User: The target is a DUF3572 domain-containing protein from Hyphomicrobiales: MLELRTLRRAPDIDAEAVAIDALAFIAGDQELLGRFLDLTGLRADEIRAAAGQPGFLVGVLDFVLAHEPTLVTFCQNTATEPEMIQIARDRLDGATAR

The starting nanobody, numbered sequentially like the target, is: QVQLVESGGALVQPGGSLRLSCAASGFILGSLLSRWYRQAPGKEREWVAGIRGDSSSTNYEDSVKGRFTISRDDARNTVYLQMNSLKPEDTAVYYCAKNIWIGEVFARLYWGQGTQVTVSS

Predicted starting complex, target first:
Amino acid sequence: MLELRTLRRAPDIDAEAVAIDALAFIAGDQELLGRFLDLTGLRADEIRAAAGQPGFLVGVLDFVLAHEPTLVTFCQNTATEPEMIQIARDRLDGATAR
Amino acid sequence: QVQLVESGGALVQPGGSLRLSCAASGFILGSLLSRWYRQAPGKEREWVAGIRGDSSSTNYEDSVKGRFTISRDDARNTVYLQMNSLKPEDTAVYYCAKNIWIGEVFARLYWGQGTQVTVSS
Repeated sequence: MLELRTLRRAPDIDAEAVAIDALAFIAGDQELLGRFLDLTGLRADEIRAAAGQPGFLVGVLDFVLAHEPTLVTFCQNTATEPEMIQIARDRLDGATAR
Repeated sequence: QVQLVESGGALVQPGGSLRLSCAASGFILGSLLSRWYRQAPGKEREWVAGIRGDSSSTNYEDSVKGRFTISRDDARNTVYLQMNSLKPEDTAVYYCAKNIWIGEVFARLYWGQGTQVTVSS
């Protein structure tokens, strides 16, 4: 049997890196950052501390996933397939929930 | 400014162990995520392991689970990769990457230059 089982498994992705790339994307766009802060209730000077909380990165991906134009732009800018964003989110949420 | 310095790569026999280190030099506000990647000749770079800079949360690529352990020493801004039960397929250049806070809203990605690990009989 060839390595088909290995190729069929869900790719081992760095889900945290995907979420951190999304945070960097938000932080680099003043309008997106403003919307993110408004929705989360955070001040800008609270983001570094908030990033230490278990559910924060899931929330970052949820923010991107909730608005299709944001998701499309993020995926284009990072050359990332949209389904990988959902996969990363679900992997992080599974780890956080446990 | 901020530089990542990797060390610990060597030639070892199958079944052997190595510990890689990745130290951040310069002033940093903190680390959000530290990661190891590896790239074998003719292959794409692949993620190996990661550790959050603010918790003990760790994640591993399936082929290294149970053999590799990522850890950190926050006082020295250093991340380690303990590699046990090494196999020839672990032969690669290993790269450290860190997302380091440069302000309150942005954690910039830095890469080391790589350290060679060769596992051969």

Expert: All structures and binding effects here are computed rather than measured, and may be mistaken.

User: What happens with aspartate in place of the binder's Glu104 and leucine in place of Ala107?

Expert: This design outperforms the start in silico, and both CDR3 substitutions carry forward. Asp104 only grazes the target's Arg48, giving up glutamate's salt bridge, but Leu107 reaches the target's Ala24, where alanine had no steady contact. Binder residues Arg35 and Asn99 also gain polar contacts with the target's Asp21. Neither substitution can be credited alone.

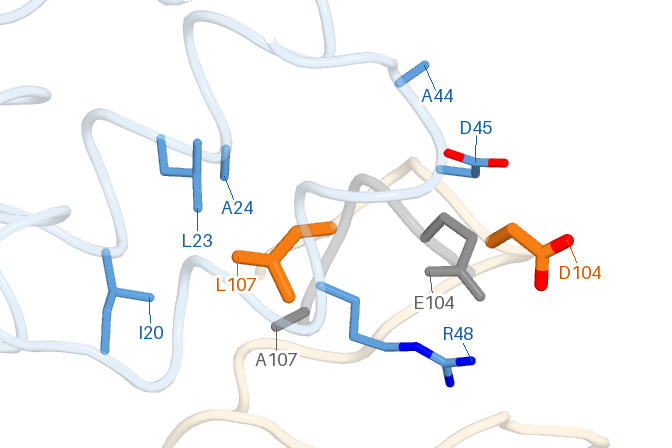
Aspartate at 104 and leucine at 107 near the target's Ala24 and Arg48, with old side chains gray, new ones orange and target residues blue. Here and below, any dashes link polar atoms that lie close in one sampled model; the discussion ignores those that don't recur across predictions.

User: And serine in place of Leu29, with threonine in place of both Ser31 and Asn99?

Expert: The trio is predicted to be helpful and gives the best design so far. In CDR1, Leu29 only brushed the target's Arg48, whereas Ser29 hydrogen-bonds to it through backbone and side chain. The binder's Gly103 adds a backbone bond there too. Thr31, like serine, makes no steady contact, and Thr99 stays against the target's Ile20 but loses the bond to Asp21.

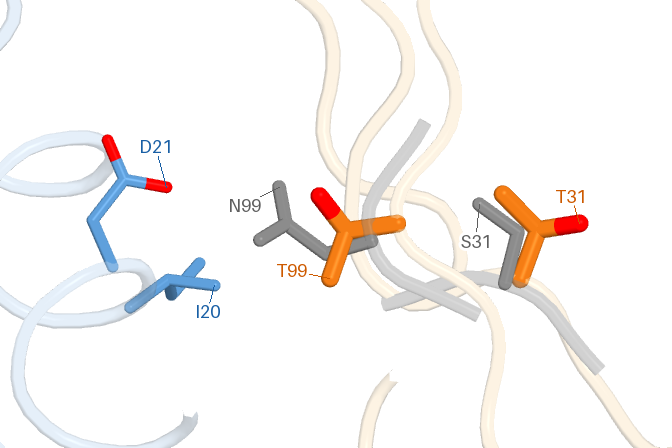
Threonines at 99 and 31, with the target's Ile20 and Asp21.

User: What about arginine in place of Leu32 and isoleucine in place of Asp104?

Expert: The pair is far inferior by the score, with no reliable placement on the target. Leu32 lay against the target's Ile20, and Asp104 against its Asp45. A charge beside the nonpolar Ile20 may be part of the trouble.

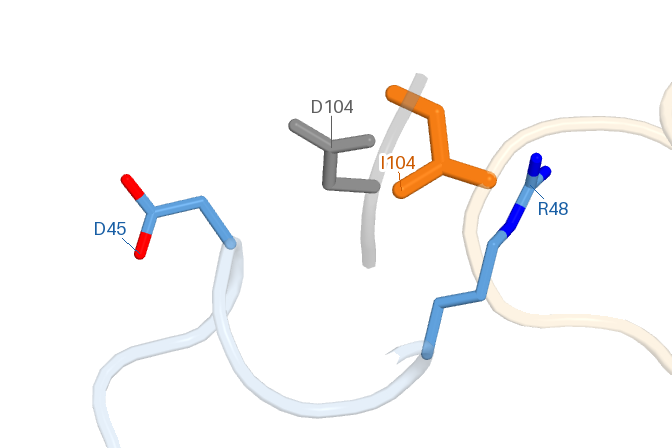
Isoleucine at 104, with the target's Asp45 and Arg48.

User: Histidine in place of Arg52?

Expert: It underperforms badly in silico. In CDR2, Arg52 formed a salt bridge with the target's Glu16, touched Ile20 and hydrogen-bonded to the backbone of Ala51. Histidine only rests against Glu16, probably because it is shorter and mostly uncharged.

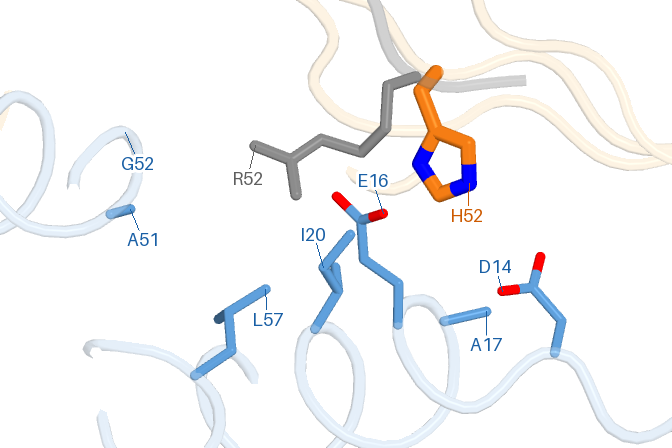
Histidine at 52, with the target's Glu16, Ile20 and Ala51.

User: How about glycine in place of Arg52, tryptophan in place of Gly103 and methionine in place of Leu107?

Expert: Together they are predicted to be very harmful, and no dependable complex emerges. Glycine cannot supply arginine's salt bridge. The other substitutions might disturb Gly103's bond to the target's Arg48 and Leu107's fit against its Leu23 and Ala24.

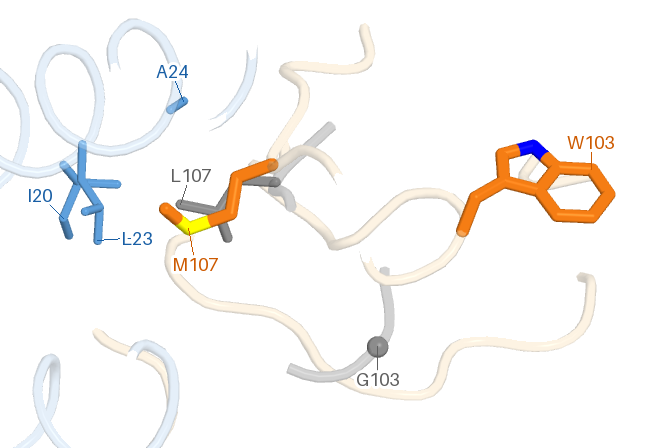
Methionine at 107 and tryptophan at 103, laid onto the earlier pose, with the target's Leu23 and Ala24.

User: Glutamate in place of Ser29 and lysine in place of Arg35?

Expert: By the score this is far inferior to the best design so far, and its binding mode is uncertain. Ser29 bonded to the target's Arg48, and Arg35 in CDR1 paired with its Asp21. Both new charges suit those partners, so shape may matter beyond charge.

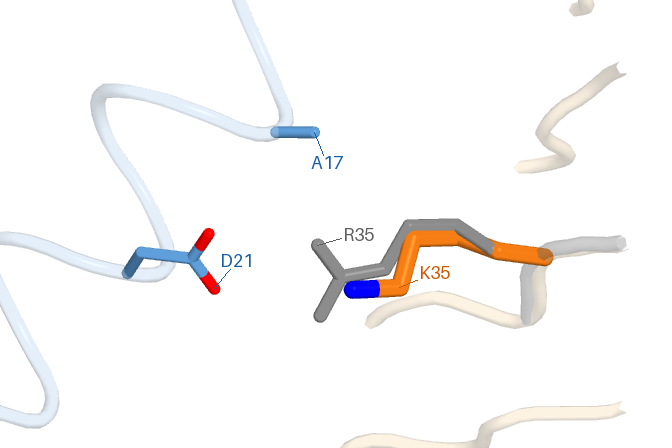
Lysine at 35, laid onto the earlier pose, with the target's Ala17 and Asp21.

User: What does tryptophan in place of Ser29 do alongside tyrosine in place of Leu32?

Expert: The design underperforms by a wide margin in silico and cannot be placed confidently. The rings may crowd CDR1 where smaller side chains met the target's Arg48 and Ile20.

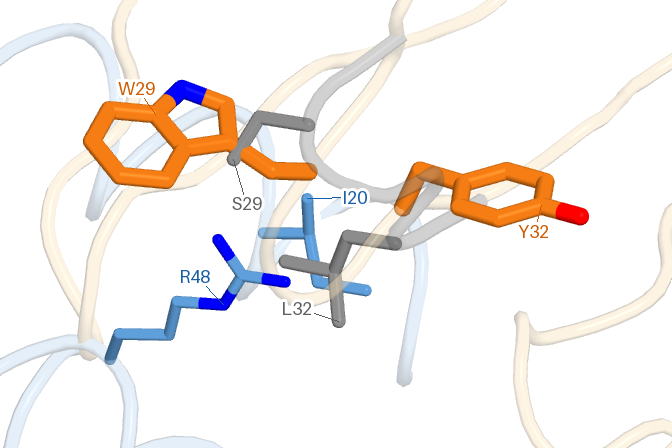
Tryptophan at 29 and tyrosine at 32, laid onto the earlier pose, with the target's Ile20 and Arg48.

User: And serine in place of Gly30, alanine in place of Thr99 and aspartate in place of Phe106?

Expert: These are predicted to be very harmful, leaving no trustworthy arrangement. Gly30 skimmed the target's Arg48, Thr99 touched its Ile20 and Phe106 covered its Ala27. Reduced packing and a charge beside a nonpolar patch are plausible causes.

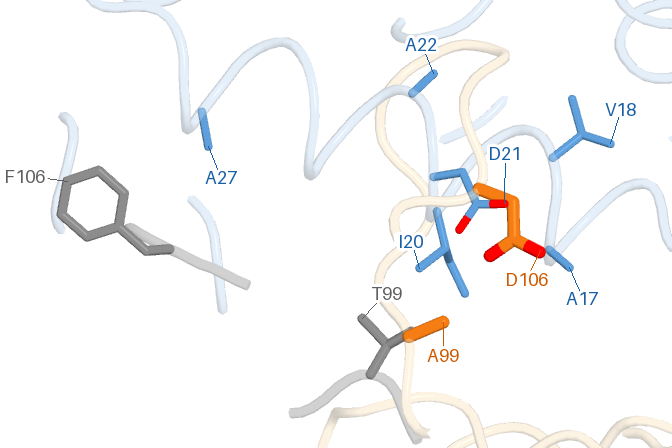
Aspartate at 106 and alanine at 99, laid onto the earlier pose, with the target's Ile20 and Ala27.

User: Alanine in place of Leu33, lysine in place of Asn59 and valine in place of Leu107?

Expert: The result is far inferior by the score. Leu33 sat against the target's Ala17 and Ile20, while alanine hardly reaches Ile20. Val107 keeps the target's Ala24 but loses Leu23, and position 59 in CDR2 shifts from the target's Asp14 to Glu16. Shortening both leucines probably leaves the helix less well covered.

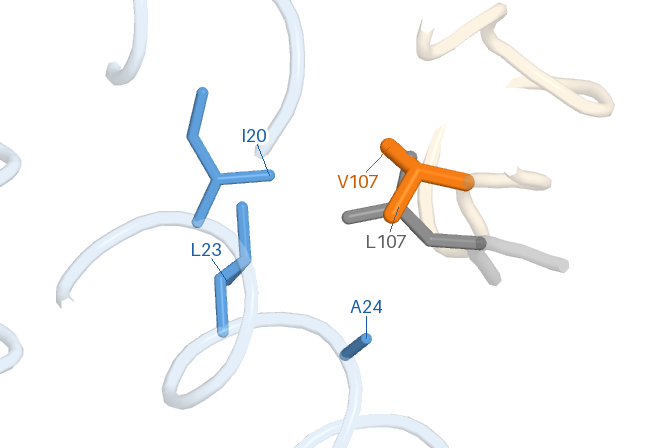
Valine at 107, with the target's Leu23 and Ala24.

User: What about tyrosine in place of Gly30 and phenylalanine in place of Leu32?

Expert: In silico, the pair underperforms severely. Tyr30 leans on the target's Arg48, which glycine only skimmed, and Phe32 reaches its Ala51 as well as Ile20. However, the binder's Ser29 loses its hydrogen bonds to Arg48, which may outweigh the added packing.

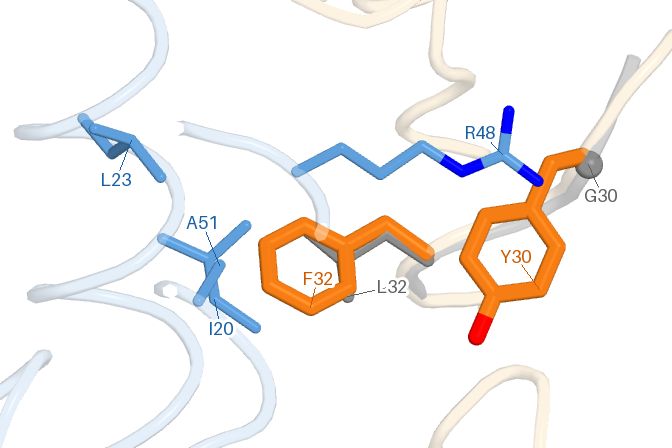
Phenylalanine at 32 and tyrosine at 30, with the target's Ile20, Arg48 and Ala51.

User: Phenylalanine in place of Ser29, alone?

Expert: It is predicted to be very harmful, and the complex is no longer modelled with confidence. The ring lacks the hydroxyl that bonded to the target's Arg48 and may be too bulky here.

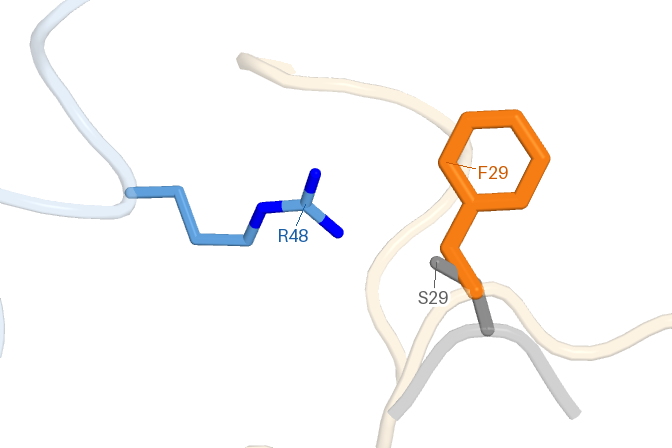
Phenylalanine at 29, with the target's Arg48.

User: Aspartate in place of Trp101 and tyrosine in place of Gly103?

Expert: This design is far inferior by the score and has no convincing placement. Trp101 in CDR3 spanned the target's Ile47, Arg48 and Ala51, a surface that aspartate is unlikely to cover. Tyrosine might also strain the loop where Gly103 bonded to Arg48.

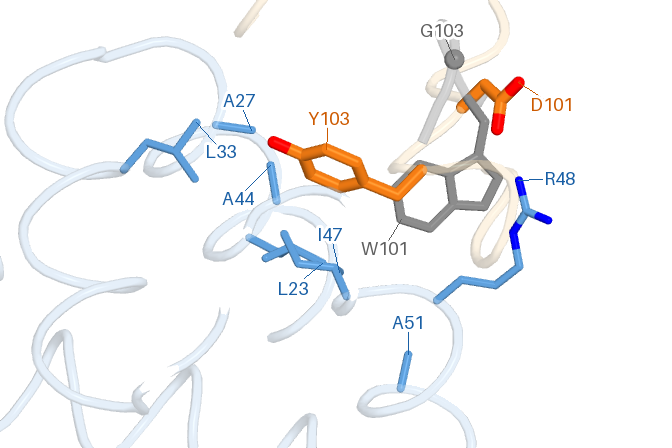
Aspartate at 101 and tyrosine at 103, with the target's Ile47, Arg48 and Ala51.

User: How does valine in place of Leu32 fare?

Expert: It underperforms greatly in silico, with no reliable structure to inspect. Valine is nonpolar too, but shorter and branched nearer the backbone, so it may not fit the target's Ile20 as leucine did.

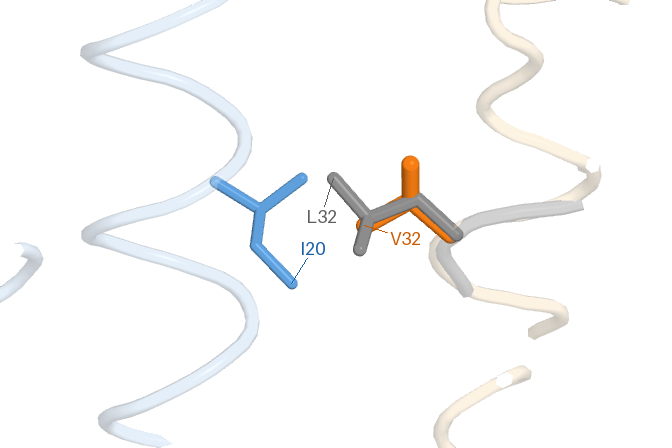
Valine at 32, with the target's Ile20.

User: Arginine in place of Gly50 and isoleucine in place of Phe106?

Expert: The combination is predicted to be harmful. Gly50 in CDR2 scarcely met the target's Asp14, while arginine forms salt bridges with both Asp14 and Glu16. But Ile106 loses the target's Ala27, and the binder's framework residues Trp47 and Asp62 release the target's Ile13 and Asp12, respectively. The new bridges apparently do not compensate.

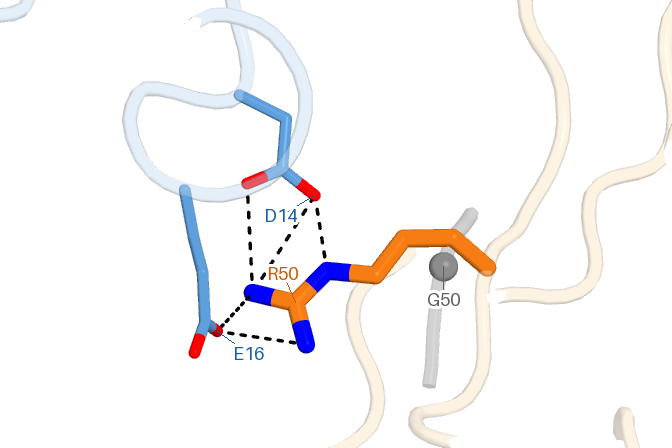
Arginine at 50, with the target's Asp14 and Glu16.

User: Asparagine in place of Thr99?

Expert: This is superior by the score and becomes the best design so far. Asparagine, the starting residue, keeps the contact with the target's Ile20 and regains the hydrogen bond to Asp21, probably because its amide reaches farther than threonine's hydroxyl. The binder's Trp47 also gains a hydrogen bond to the target's Asp14.

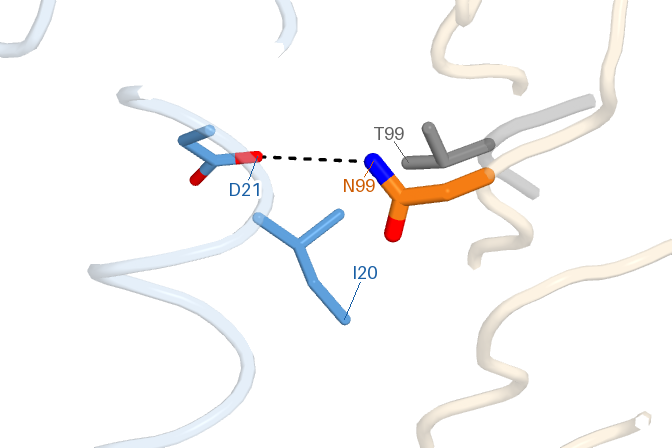
Asparagine at 99, with the target's Ile20 and Asp21.

User: And tyrosine in place of Asp104?

Expert: It is predicted to be very harmful. Tyrosine still touches the target's Asp45, but binder positions 103 and 104 both lose their backbone bonds to the target's Arg48, suggesting that the ring shifts the loop. A new hydrogen bond from the binder's Ser57 to the target's Glu16 does not rescue the design.

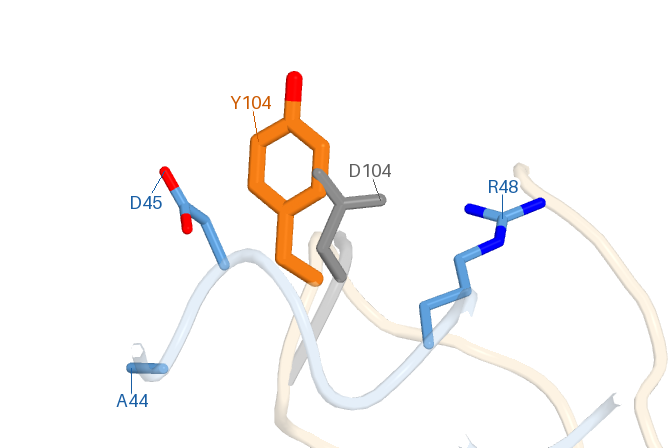
Tyrosine at 104, with the target's Asp45 and Arg48.

User: Isoleucine in place of Val105 and threonine in place of Phe106?

Expert: This underperforms the best design so far in silico. Ile105 meets the target's Ala44 as valine did, while Thr106 loses the ring's contact with its Ala27. That loss is a plausible cause, though it is not isolated.

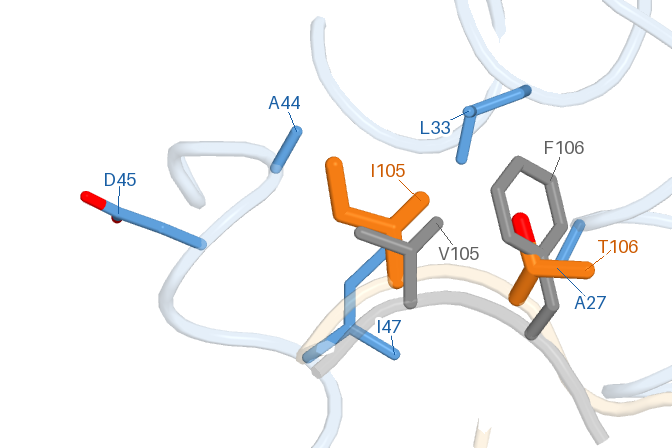
Isoleucine at 105 and threonine at 106, with the target's Ala27 and Ala44.

User: Which design is best overall?

Expert: It is the one with Ser29, Thr31, Asp104 and Leu107, and with Asn99 restored. It far outperforms the start in silico, and its predicted interface is moderately confident.

Its sequence is: QVQLVESGGALVQPGGSLRLSCAASGFISGTLLSRWYRQAPGKEREWVAGIRGDSSSTNYEDSVKGRFTISRDDARNTVYLQMNSLKPEDTAVYYCAKNIWIGDVFLRLYWGQGTQVTVSS

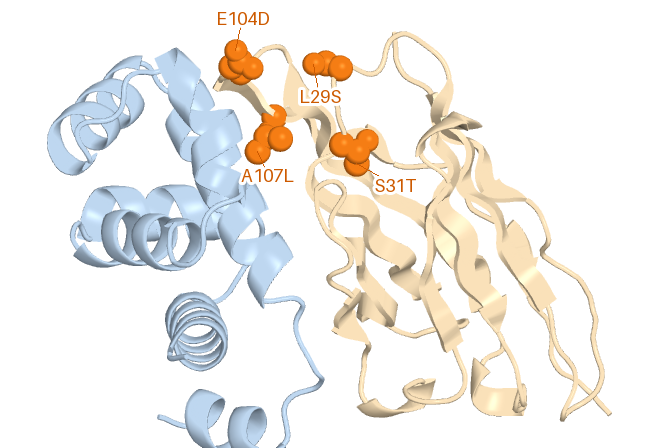
The whole complex, with the target pale blue, the binder pale orange and side chains that differ from the start as orange spheres.

User: What does this target want from a binder?

Expert: The predictions favor well-fitted nonpolar side chains along the target helix from Ala17 to Ala27: leucines at binder positions 32, 33 and 107, and phenylalanine at 106. They pair the target's Glu16 with the binder's Arg52, and its Asp21 with Arg35 and Asn99, while the binder's Trp47 covers the target loop from Asp12 to Asp14. Around the target's Arg48, they favor a small hydrogen-bonding serine at 29, a broad tryptophan at 101, and backbone bonds from Gly103 and Asp104.

They disfavor aromatic rings at 29 or 104, valine at 32 and histidine at 52. Less certainly, since these come in combinations, they disfavor enlarging the glycines at 30, 50 and 103 or shrinking the other nonpolar anchors. Extra contacts, even salt bridges, do not assure better predicted binding when existing ones are lost.